# Antibody side-chain swaps at the surface of YbcJ

The antibody Fv considered here covers a patch of helices, loops and a short stretch of strand on YbcJ, a putative RNA-binding protein from Escherichia coli. The patch mixes acidic, basic and hydrophobic side chains. All structures and outcomes below come from computation, with no binding measured.

Target: MATFSLGKHPHVELCDLLKLEGWSESGAQAKIAIAEGQVKVDGAVETRKRCKIVAGQTVSFAGHSVQVVA

Starting Fv: VH: EVQLVQSGAEVKKPGSSVKVSCKASGGTFSNYDFSWVRQAPGQGLEWMGVIILRYDRTNYAQKFQGRVTITADESTSTAYMELSSLRSEDTAVYYCARSGEDSDSLYGIAYWGQGTLVTVSS VL: NFMLTQPHSVSESPGKTVTISCTRSSGDMAISYVQWYQQRPGSAPTTVIYDKSKRLSGVPDRFSGSIDSSSNSASLTISGLKTEDEADYYCQSVDRSIKEGVFGGGTKLTVL

Numbering is sequential along each chain. Antibody residues are labelled heavy or light, and unlabelled residues belong to YbcJ. Each design modifies the current lead, initially the starting Fv.

## Design 1: heavy R54L/R57F, light I31N

In CDR-H2, heavy Arg54 forms salt bridges with Glu13 and Asp16, while heavy Arg57 pairs with Glu21 and rests on Phe4. Light Ile31, in CDR-L1, grazes Glu25. The prediction is that these swaps probably weaken binding, so the lead stands.

Heavy Leu54 keeps a backbone hydrogen bond to His9, heavy Phe57 covers Phe4 and Leu20, and light Asn31 meets Glu25. The added packing may not repay the lost salt bridges.

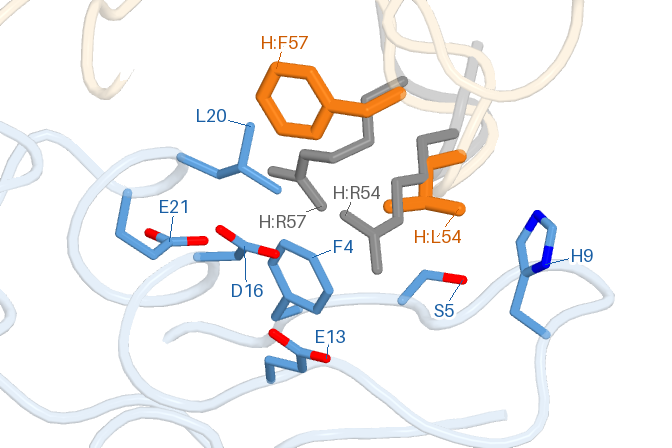
Heavy R54L/R57F (old side chains gray, new orange) with target residues in blue, including Phe4, Glu13, Asp16 and Glu21. In every panel, a dashed line is a polar contact in that particular model; the description keeps to bonds found in a majority of the models.

## Design 2: heavy R54H/Y55D/S103Y

Next to heavy Arg54 and its salt bridges, heavy Tyr55 lies against Val12 and Leu20 and hydrogen-bonds to Asp16. In CDR-H3, the heavy Ser103 backbone bonds to Lys19. In the model, this combination hurts binding badly.

No reliable pose emerges, so I can only infer that trading an aromatic ring for a carboxylate beside Asp16, while removing a positive charge, is unfavorable.

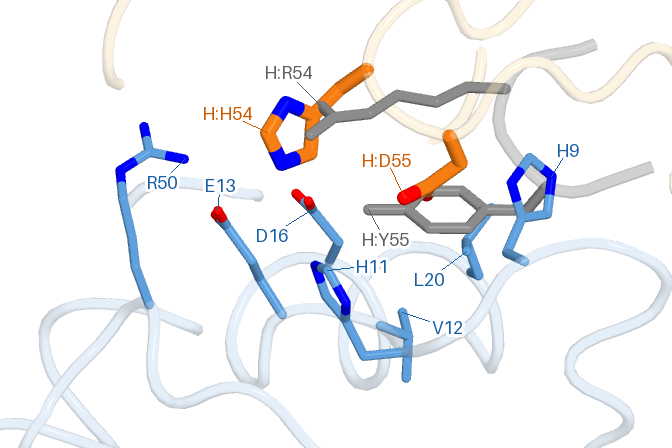
Heavy R54H/Y55D with target Val12, Glu13, Asp16 and Leu20.

## Design 3: heavy R57V/D104Q, light R96S

Heavy Arg57 pairs with Glu21, and heavy Asp104 sits against Gly27 and Ala28, sharing a backbone hydrogen bond with Gly27. Light Arg96, in CDR-L3, lies along Gly22, Ser24 and Glu25. This variant's predicted affinity falls below the current lead's.

Heavy Val57 touches only Leu20, heavy Gln104 bonds to target Lys31 instead, and light Ser96 bonds to the Ser24 backbone but loses Glu25. New CDR-L1 contacts apparently do not compensate.

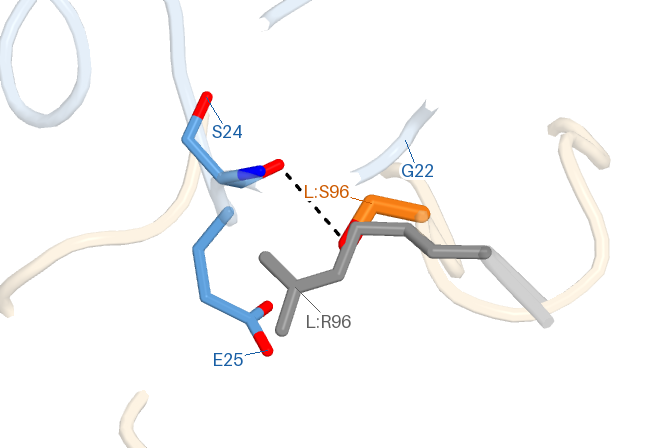
Light R96S with target Gly22, Ser24 and Glu25.

## Design 4: heavy R54N/Y55F/R57T

Together, the original side chains engage Glu13, Asp16 and Glu21. Computed ranking places the design below the current lead.

Heavy Asn54 bonds to His9, heavy Phe55 still covers Val12 and Leu20 but lacks the hydroxyl for Asp16, and heavy Thr57 finds no steady partner. Heavy Asp104 also loses Gly27. Giving up the contacts with these acids is the likely cost.

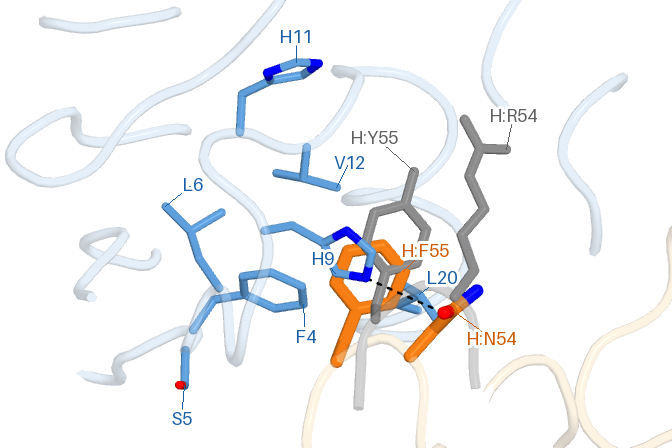
Heavy R54N/Y55F with target Phe4, His9, Val12 and Leu20.

## Design 5: heavy D104Q/L106Y, light R96Y

Heavy Asp104 meets Gly27 and Ala28, heavy Leu106 leans on Lys19, and light Arg96 follows the loop from Gly22 to Glu25. The swaps are expected to weaken binding.

Heavy Gln104 retains only the Gly27 backbone bond. Heavy Tyr106 adds Leu20 and light Tyr96 bonds to the Glu25 backbone, while light Lys99 leaves Glu21. Neutral replacements may complement this charged surface less well.

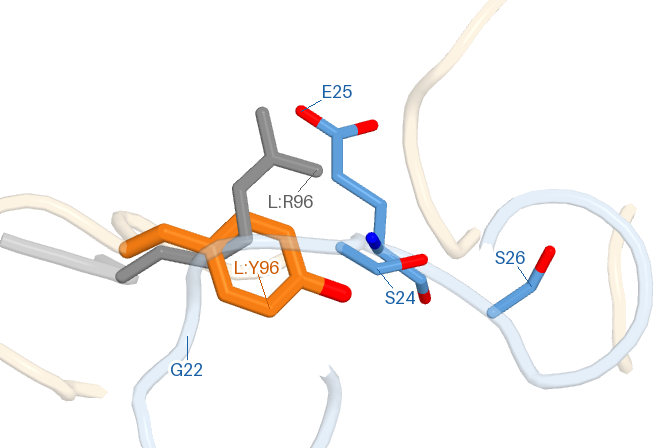
Light R96Y with target Gly22, Ser24, Glu25 and Ser26.

## Design 6: heavy L106Q, light K52Y/R96Y

Heavy Leu106 contacts Lys19, light Arg96 covers the Glu25 loop, and light Lys52, in CDR-L2, has no stable contact. Modelled binding suffers greatly.

The pose is too uncertain for contacts to explain why. Light Arg96 has now been replaced in three losing designs, though never alone.

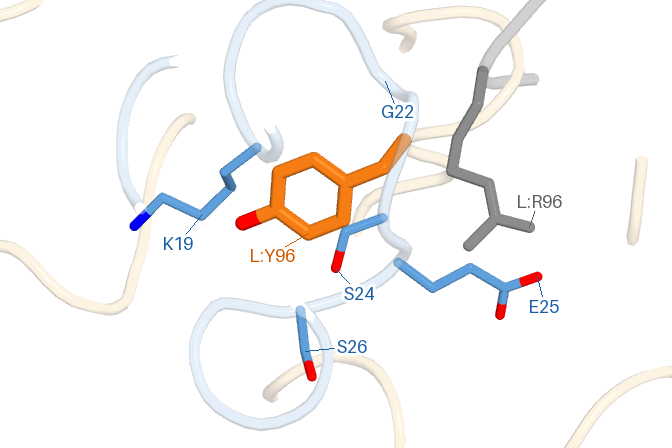
Light R96Y with target Lys19, Gly22, Ser24 and Glu25.

## Design 7: heavy D104V, light I31R/S32N

Heavy Asp104 lies at the start of the Gly27 helix, while light Ile31 and light Ser32 brush Glu25. Affinity is computed to decrease relative to the current lead.

Heavy Val104 gives up Gly27 and Ala28 for a backbone bond to Ser26. The light Asn32 backbone bonds to Glu25, which light Arg31 only skims. Although heavy Asp33 gains a salt bridge to Lys19, I suspect valine suits the helix start less well than aspartate.

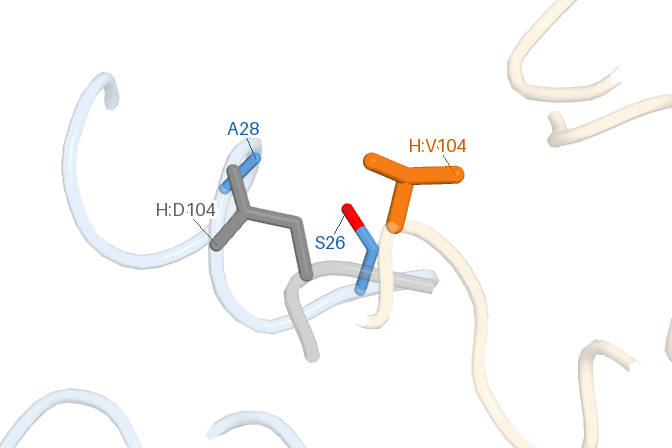
Heavy D104V with target Ser26 and Ala28, the old binder superposed on the new pose.

## Design 8: heavy R54K/S99E, light I31R

Heavy Arg54 bridges Glu13 and Asp16, heavy Ser99 has no steady partner, and light Ile31 hardly reaches Glu25. The calculation puts this design about level with the current lead, which stays.

Heavy Lys54 keeps Asp16 and His9 but drops Glu13, and the other two side chains add no contact. The Glu13 bridge looks dispensable, although new hydrogen bonds elsewhere could mask its loss.

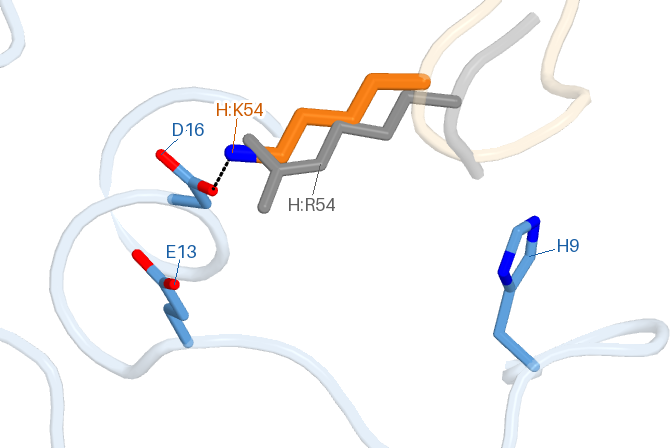
Heavy R54K with target His9, Glu13 and Asp16.

## Design 9: heavy I52Q/R54K, light I31K

Heavy Ile52, in CDR-H2, rests on Leu20, heavy Arg54 pairs with Glu13 and Asp16, and light Ile31 grazes Glu25. The prediction is much stronger binding, and this becomes the current lead.

Heavy Gln52 only brushes Leu20, heavy Lys54 keeps just its His9 backbone bond, and light Lys31 stays marginal. Heavy Arg57 gains Leu20 and light Tyr33 gains a backbone bond to Glu25, but these contacts do not explain so large an improvement.

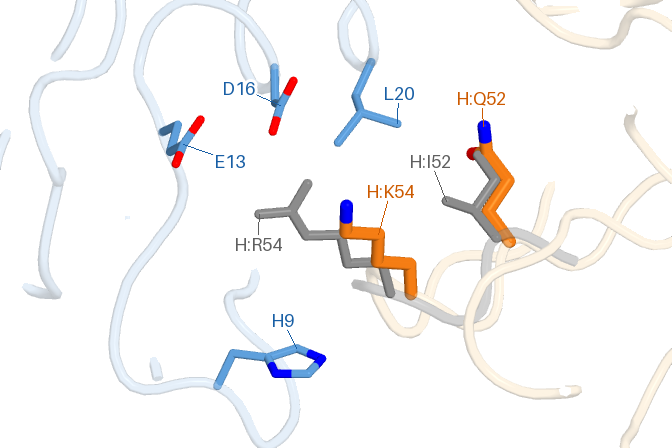
Heavy I52Q/R54K with target His9, Glu13, Asp16 and Leu20.

## Design 10: heavy Q52I/R57K, light Y33L

Heavy Gln52 skims Leu20, heavy Arg57 contacts Phe4, Leu20 and Glu21, and light Tyr33 lies against Glu25 and Ser26. The swaps help modelled binding slightly and are carried forward.

Heavy Ile52 regains its Leu20 packing, heavy Lys57 keeps Phe4 and trades its other contacts for a bond to the Ser5 backbone, and light Leu33 touches only Ser26. Heavy Lys54 recovers Asp16, and heavy Tyr55 gains Val12 and the Glu13 backbone. A better seated CDR-H2 may just outweigh the losses.

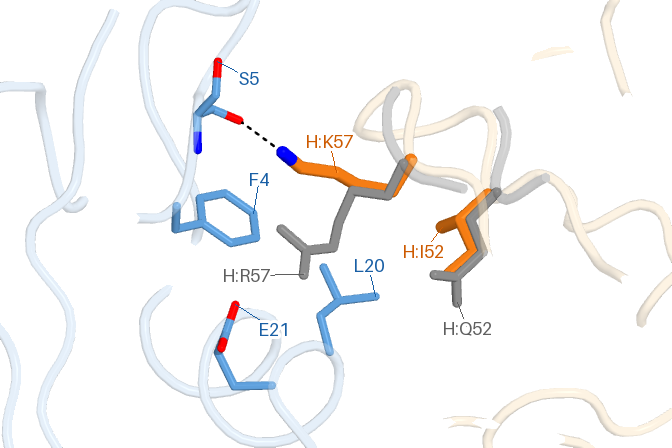
Heavy Q52I/R57K with target Phe4, Ser5, Leu20 and Glu21.

## Design 11: heavy Y32F/I52Q, light V94A

Heavy Ile52 touches Leu20, whereas heavy Tyr32 in CDR-H1 and light Val94 in CDR-L3 have no steady contact. Predicted affinity increases, making this variant the current lead.

Heavy Gln52 holds Leu20, heavy Phe32 remains uninvolved, and light Ala94 just reaches Glu25. Elsewhere, heavy Asp104 forms a salt bridge with Lys19, heavy Asp56 bonds to His9, and heavy Lys57 gains Leu20. The benefit may therefore be indirect, through how the loops settle.

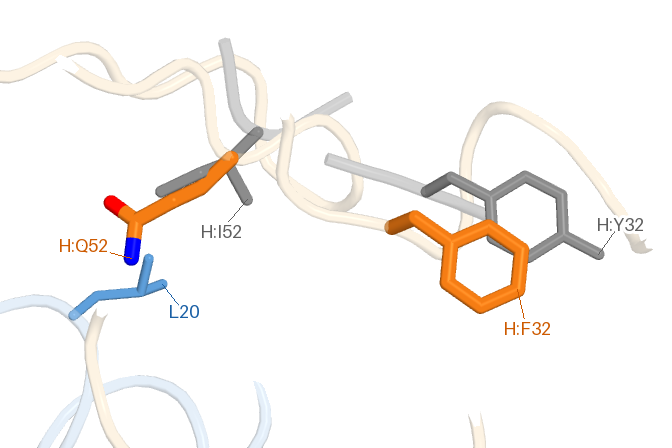
Heavy Y32F/I52Q with target Leu20.

## Design 12: heavy Q52V/S105K, light K99F

Heavy Gln52 contacts Leu20, heavy Ser105 brushes Lys19, Glu25 and Ser26, and light Lys99 pairs with Glu21. The computed result falls below the current lead.

Heavy Val52 keeps Leu20 and heavy Lys105 gains a salt bridge to Glu25, but light Phe99 lies against Glu21 without balancing its charge. That loss plausibly contributes, along with heavy Asp56 releasing His9 and heavy Lys57 leaving Leu20.

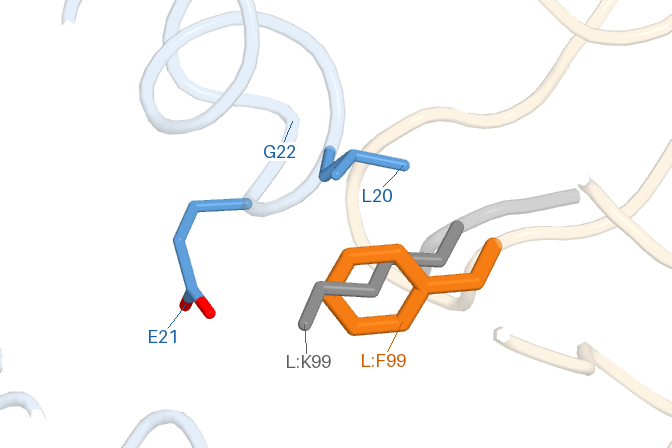
Light K99F with target Leu20, Glu21 and Gly22.

## Design 13: heavy Q52I, light A30G/I98L

Heavy Gln52 sits on Leu20, and neither light Ala30 nor light Ile98 steadily touches the target. Binding is expected to weaken, so the lead holds.

Heavy Ile52 also contacts Leu20, and the light replacements remain unengaged. Yet the contacts that heavy Asp56, heavy Lys57 and heavy Asp104 gained in design 11 disappear. Glutamine may support that arrangement, though the light swaps could also disturb it.

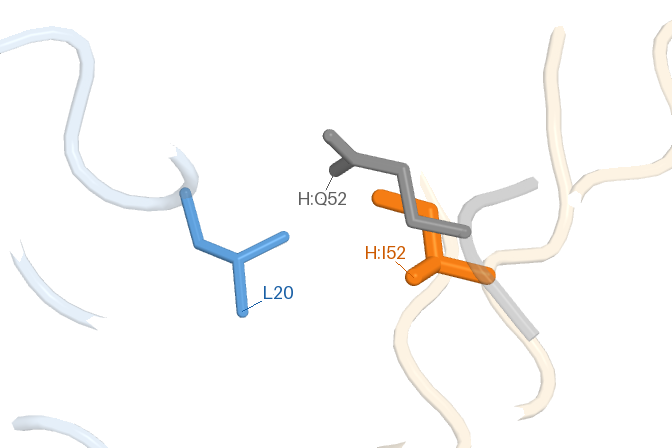
Heavy Q52I with target Leu20.

## Design 14: heavy K54R, light K31G/L33Y

Heavy Lys54 pairs with Asp16, light Lys31 grazes Glu25 and Gln29, and light Leu33 holds Glu25 through packing and a backbone bond. These swaps hurt predicted binding and are dropped.

Heavy Arg54 adds Glu13, the light Gly31 backbone bonds to Gln29, and light Tyr33 adds Ser26 and Gln29. However, heavy Asp104 loses its Lys19 salt bridge, which may matter more than these additions.

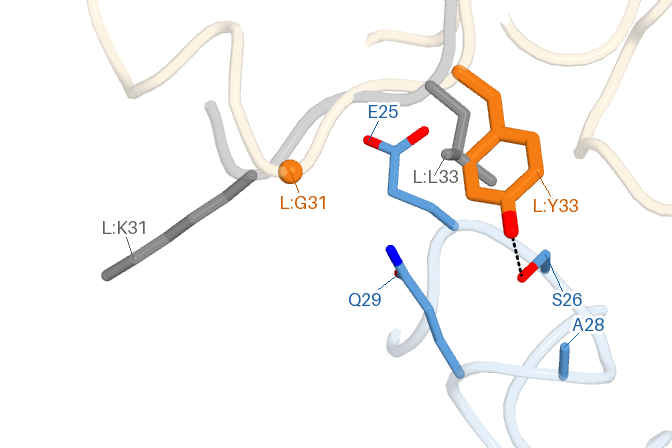
Light K31G/L33Y with target Glu25, Ser26, Ala28 and Gln29.

## The final design: heavy Y32F/I52Q/R54K/R57K, light I31K/Y33L/V94A

Design 11 is the best overall, predicted to bind far better than the start, with a confidently modelled interface.

Final Fv: VH: EVQLVQSGAEVKKPGSSVKVSCKASGGTFSNFDFSWVRQAPGQGLEWMGVIQLKYDKTNYAQKFQGRVTITADESTSTAYMELSSLRSEDTAVYYCARSGEDSDSLYGIAYWGQGTLVTVSS VL: NFMLTQPHSVSESPGKTVTISCTRSSGDMAKSLVQWYQQRPGSAPTTVIYDKSKRLSGVPDRFSGSIDSSSNSASLTISGLKTEDEADYYCQSADRSIKEGVFGGGTKLTVL

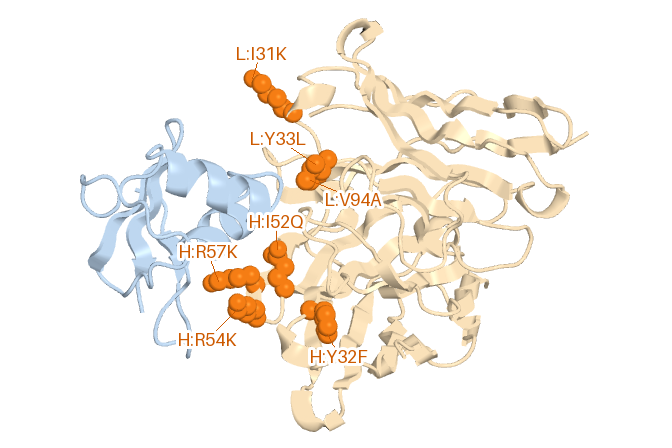
The final complex, with YbcJ pale blue, the Fv pale orange and side chains that differ from the start as orange spheres.

Because swaps always came in groups, individual preferences are inferences. In CDR-H2, the predictions favor lysine at heavy 54 facing Asp16, and tyrosine at heavy 55, whose ring covers Val12 and Leu20 while its hydroxyl bonds to Asp16. They also favor a long, basic side chain at heavy 57 across Phe4 and Leu20. Glutamine at heavy 52 accompanies both clear gains, although isoleucine appears in the slight one.

In CDR-H3, they favor aspartate at heavy 104, which pairs with Lys19 and bonds to the backbone of Gly27 and Ala28, with leucine at heavy 106 against Lys19. On the light chain, they favor basic residues at 96 and 99, facing Glu25 and Glu21 respectively.

The predictions argue against stripping these charges, putting an acid beside Asp16, or accepting extra peripheral contacts at the expense of those made by CDR-H2 and heavy Asp104.